# Tuning a minibinder against a Rhizobiaceae response regulator receiver domain

Target sequence: MNQKVLIVEDEFLIALDLEATVQAMGMEVTGLAANKEQALRLAPTADVAFVDVNLSDGATGPEIGRRLAQDHGIAVVFMTGNPDMVAGGIEGTLGVVKKPVKPSVVEQSLRYAVARRNGALAAVPSQMLVFA

Starting binder sequence: NEEEEEEEDERQAERAYDQVEEMFANADENGESEASVKARFKRAVDRLEKKRPKSKLVKIFKKIYKELFQ

The target was a response regulator receiver domain-containing protein from Rhizobiaceae. The site centred on a hydrophobic patch formed by target F12, L13 and L16, bordered by the acidic D10, E11, D17 and E19 and by a loop carrying P100 and K102. The 70-residue binder covered it mainly with helices 1 and 2, while helix 3 reached target L13.

Every structure described here, like every gain, loss or tie, is a computed estimate rather than a measurement. Each variant was made from, and compared with, the template, meaning the best design up to that point. Residues belong to the binder unless labelled as the target's.

## Helix 2 along the target helix

R47W underperformed the template in silico by a wide margin. R47 had formed a salt bridge with target E19 and a hydrogen bond with target Q23. Tryptophan lay against both residues but made neither bond, suggesting that bulk was a poor substitute for polar pairing at this edge.

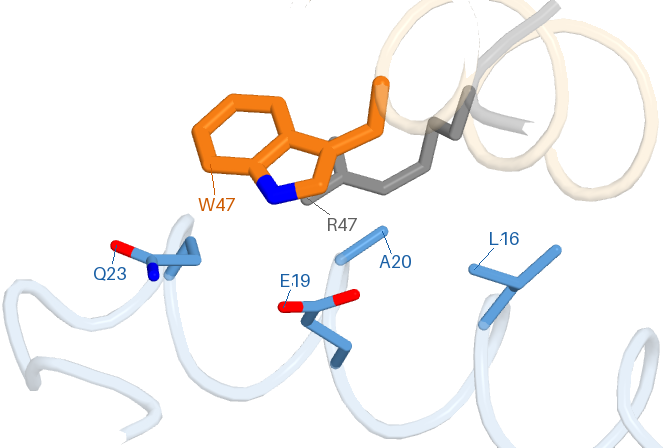
R47W, with the old side chain in gray, the new one in orange and target L16, E19, A20 and Q23 in blue. The close-ups each come from a single predicted structure, whose polar contacts are dashed; a bond that most other predictions lack is treated as absent in the text.

A44I outperformed the template in silico and replaced it. Alanine had touched only target L16, whereas isoleucine also reached target D17. The larger, branched side chain probably filled spare room beside the hydrophobic patch.

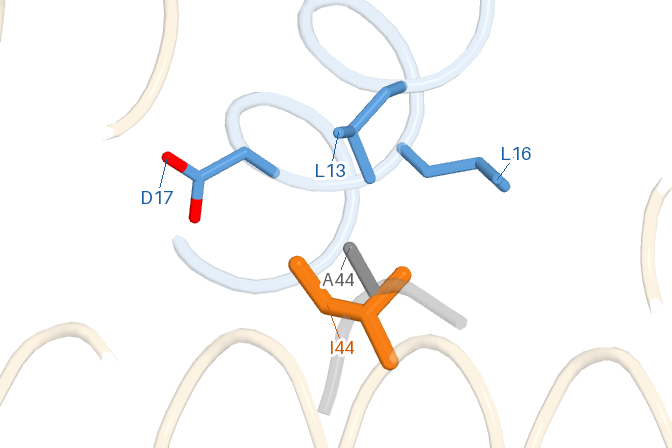
A44I beside target L13, L16 and D17.

## The acidic border

E22K, on helix 1, performed about as well as the template and was not kept. Lysine turned a like-charge encounter with target E11 into a salt bridge, but it sat near the positive target K99 and lost contact with target I14. These effects may have cancelled.

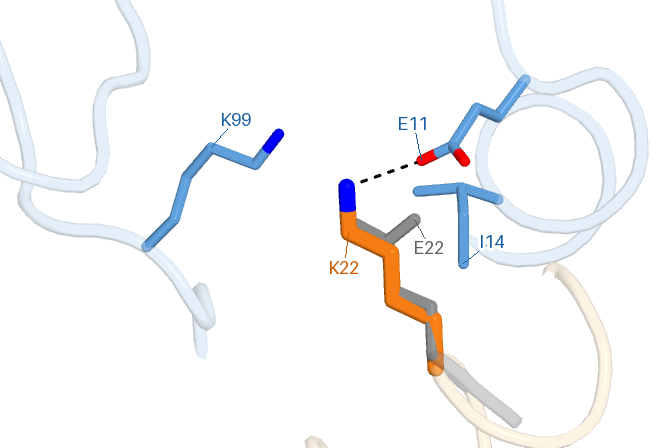
E22K with target E11, I14 and K99.

With R40T, on helix 2, the variant heavily underperformed in silico. Arginine had formed a salt bridge with target D17, which the short, neutral threonine only grazed. Reach and positive charge both seemed to matter here.

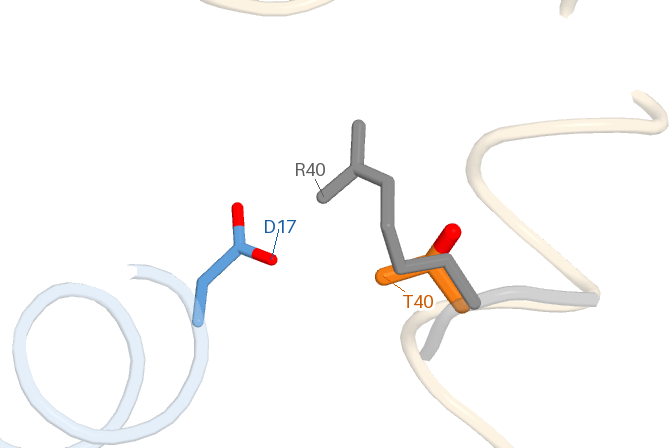
R40T opposite target D17.

## Around target L13 and F12

F41M underperformed the template in silico. The helix 2 phenylalanine had rested against target L13, while methionine found no lasting contact with the target. A rigid ring may have held that leucine better than a flexible chain could.

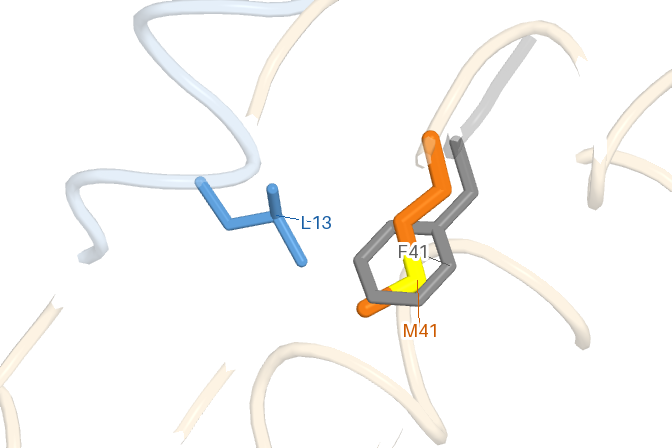
F41M next to target L13.

The helix 1 mutation M23Y underperformed in silico. Tyrosine kept the contact with target L13 and added a hydrogen bond to target D17, although neighbouring E22 lost touch with target I14. The contacts did not clearly explain the decline, and an extra hydrogen bond was no guarantee of improvement.

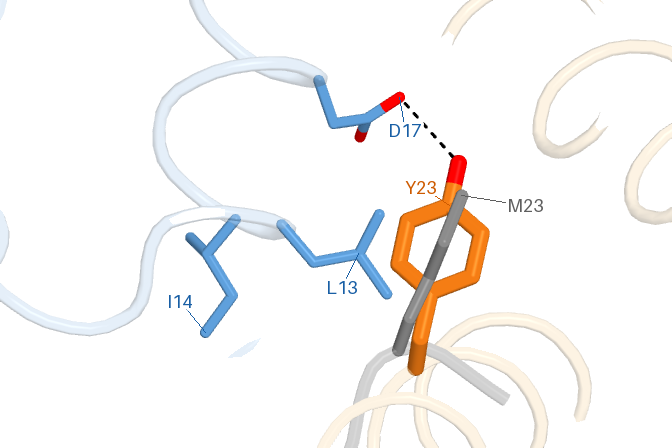
M23Y with target L13, I14 and D17.

On helix 3, L57Y gave a variant that underperformed in silico. Both side chains met target F12, but with tyrosine present, Q12 lost its packing there and its hydrogen bonds to the backbone of target D10 and F12. The larger ring may have disturbed the local fit.

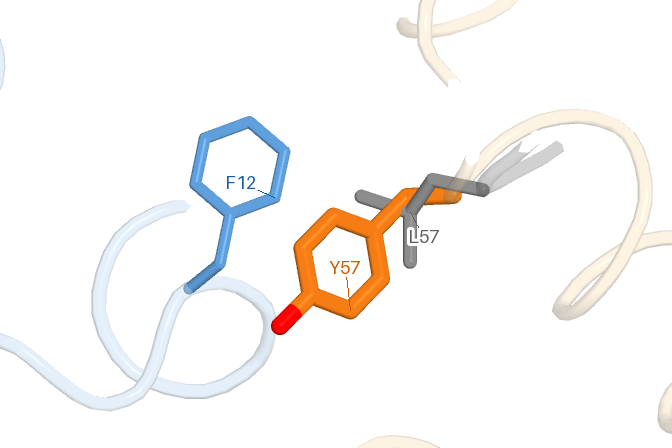
L57Y against target F12.

## Helix 1 and the loop at target D10 and E11

Together, Q12N, R15N and Q19M roughly matched the template in silico and were set aside. N12 still touched target F12, and M19 lay against target F12 and L13, but the backbone hydrogen bonds of both glutamines disappeared. So did the salt bridge from R15 to target E11. The tie could have concealed opposing effects.

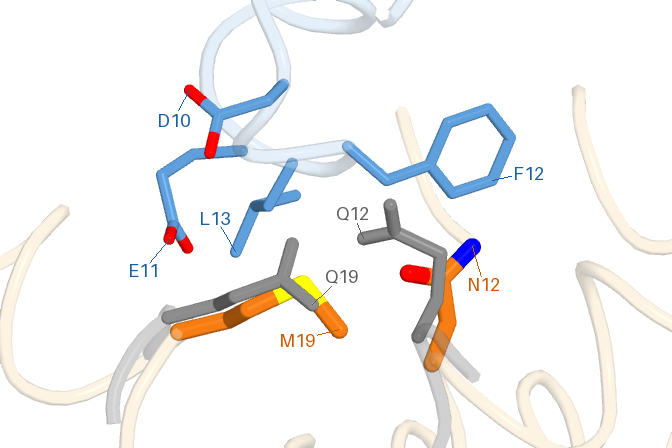
Q19M and Q12N with target D10, E11, F12 and L13.

Q12N alone outperformed the template in silico and was carried forward with A44I. The shorter amide gave up the hydrogen bonds to the backbone of target D10 and F12 but stayed against the latter, while E8 gained a hydrogen bond to target Q38. Helix 1 may have settled more comfortably. The result also suggested that R15N, Q19M or both had offset this benefit in the previous variant.

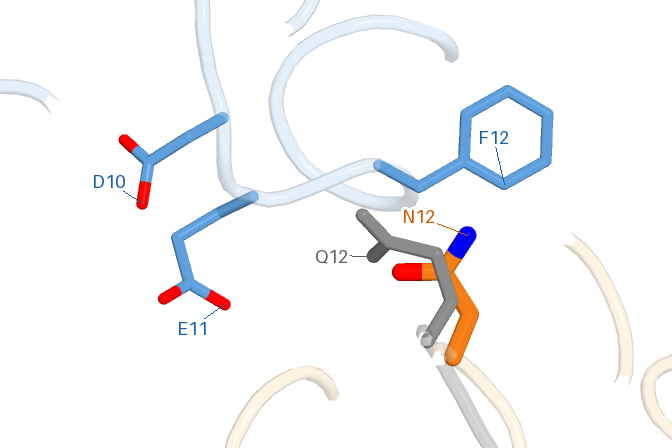
Q12N near target D10, E11 and F12.

Tried on this new template, E22K made no appreciable difference in silico. Lysine touched target E11 without forming a salt bridge, and the contact with target I14 was lost. Removing an apparent charge repulsion again brought no net gain, so E22 stayed.

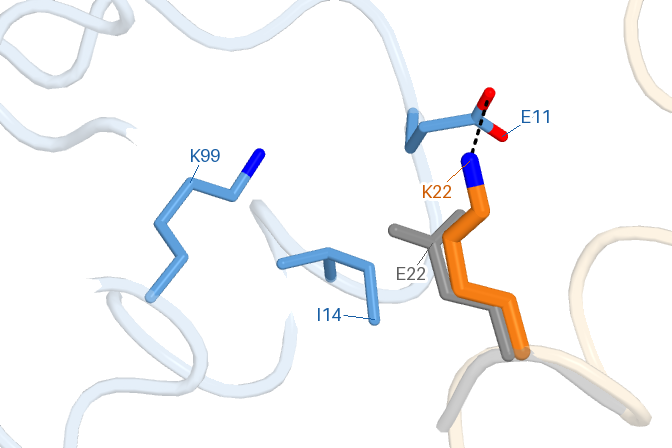
E22K among target E11, I14 and K99.

Q19S came out level with the template in silico and was not adopted. Serine lost the hydrogen bonds to the backbone of target F12 and L13 but sat against target E11 and L13. Those bonds therefore appeared dispensable.

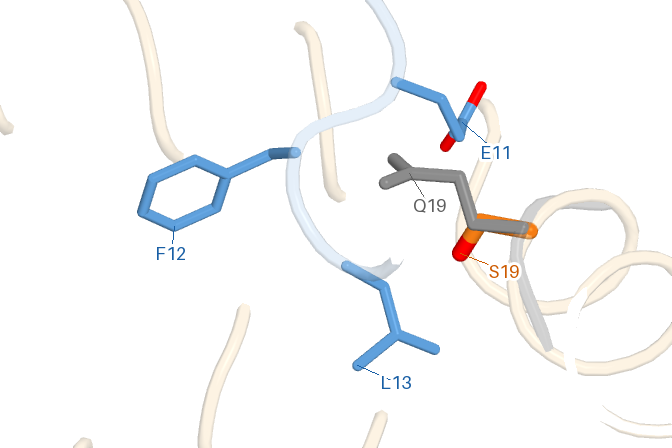
Q19S beside target E11, F12 and L13.

## Across the hydrophobic patch and its rim

The combination of R15H, R40S and F61K underperformed severely in silico. No reliable binding arrangement emerged, so the new contacts were unknown. The mutations removed the arginines that paired with target E11 and D17 and put a charge where F61 had met target L13. Any of these could have hurt, and the earlier R40T result made R40S a plausible contributor.

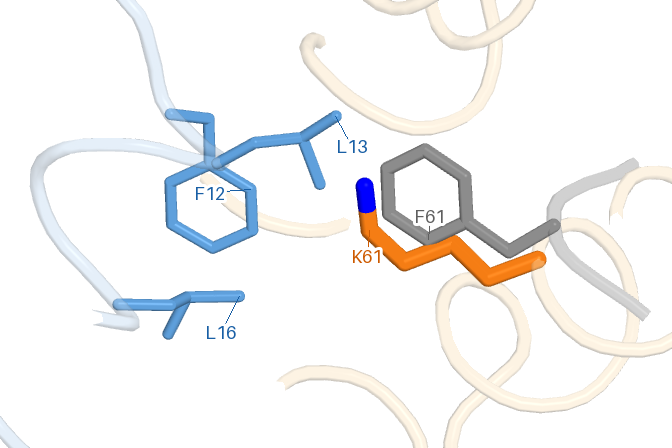
F61K with target F12, L13 and L16.

A variant carrying E8H, Q19M and L48W greatly underperformed the template in silico, and its placement on the target was uncertain. In the template, E8 had bonded to target Q38, Q19 had bonded to the target backbone, and L48 had touched target F12. Tryptophan might have crowded the patch, but its effect could not be separated from the others.

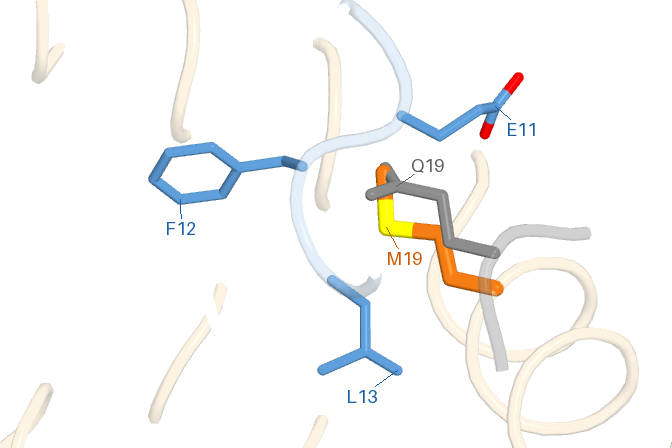
Q19M with target E11, F12 and L13.

Q19S, K56V and F61W jointly outperformed the template in silico, and all three were carried forward. Where F61 had touched only target L13, W61 spread across target F12, L13 and L16. S19 formed a hydrogen bond with target E11, and I44 gained contact with target L13. Position 56 had no lasting target contact before or after. Since Q19S alone had been neutral, broader hydrophobic coverage by tryptophan was a likely explanation, although no variant isolated it.

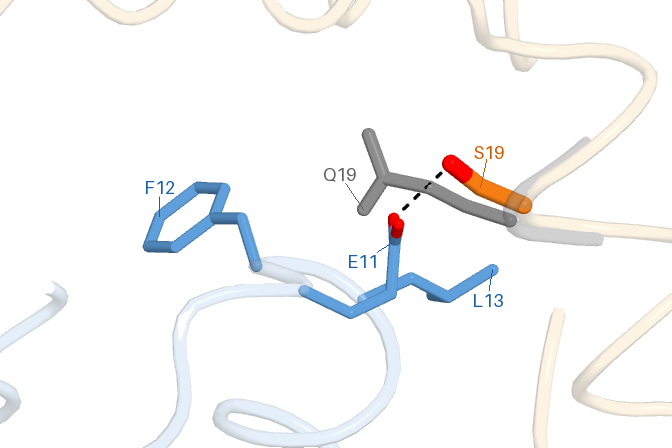
Q19S facing target E11, F12 and L13.

E3A, I44L and K59A left performance in silico essentially unchanged, and the template stood. Positions 3 and 59 did not engage the target in either form. Leucine at 44 retained the contacts with target L16 and D17 but not target L13, suggesting that either branched side chain could serve.

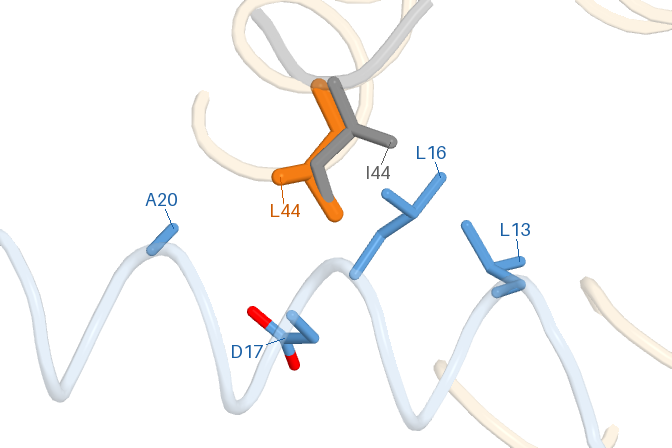
I44L with target L13, L16, D17 and A20.

V20M sharply underperformed in silico. The helix 1 valine had nestled against target L13, whereas methionine hardly met it and the binder shifted on the target. The longer chain probably did not fit the space that valine had occupied.

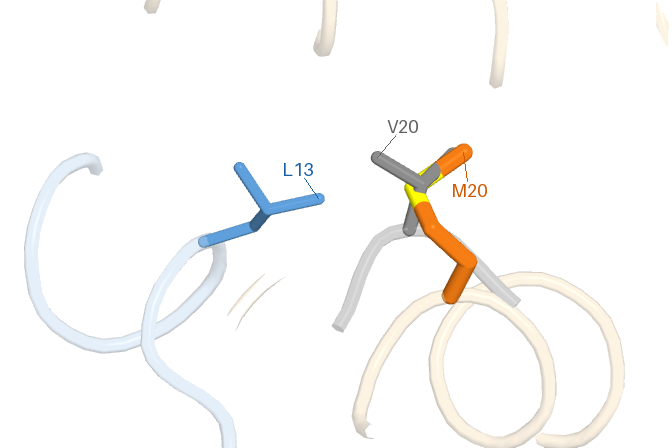
V20M near target L13, with the old binder superimposed on the new pose.

Restoring starting residues through N12Q, S19Q and W61F produced a variant that underperformed the template in silico. The glutamines regained their hydrogen bonds to the target backbone, but F61 reached only target L13, I44 lost that leucine, and E8 lost its bond to target Q38. Because V56 was still present, K56V alone seemed insufficient to account for the template's advantage.

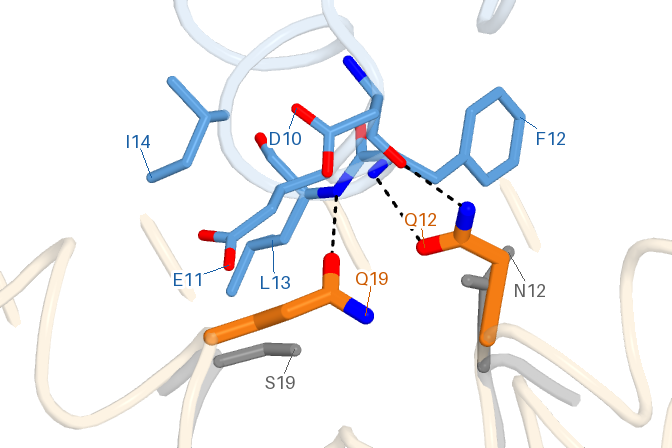
S19Q and N12Q with target D10, E11, F12, L13 and I14.

## The whole interface

The best design carried Q12N, Q19S, A44I, K56V and F61W. It far outperformed the starting binder in silico, and its interface was predicted with confidence.

Final binder sequence: NEEEEEEEDERNAERAYDSVEEMFANADENGESEASVKARFKRIVDRLEKKRPKSVLVKIWKKIYKELFQ

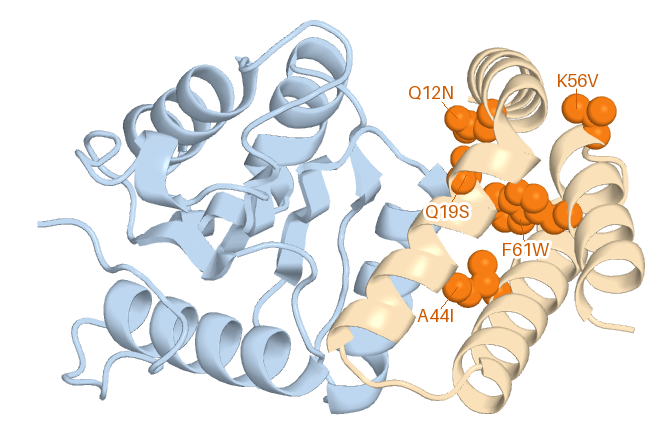
The final complex, with the target in pale blue, the binder in pale orange and side chains that differ from the start as orange spheres.

The predictions favored close hydrophobic coverage of target F12, L13 and L16. That meant a branched aliphatic residue at binder position 44, compact valine at 20, methionine at 23, phenylalanine at 41, leucine at 57 and, probably, tryptophan at 61. At the rim, they favored long, positive side chains, with R40 pairing with target D17 and R47 reaching target Q23. R15 paired with target E11, though its contribution was never tested alone. Short polar residues suited the target loop, with asparagine preferred at 12 and serine tolerated at 19, while reversing the charge at 22 gained nothing.

The changes to avoid, by these predictions, were trading R40 or R47 for the uncharged residues tried, removing the ring at 41, and adding bulk at 20, 23 or 57. Larger side chains appeared useful where they extended coverage of the hydrophobic patch without disturbing its fit or the polar contacts around it.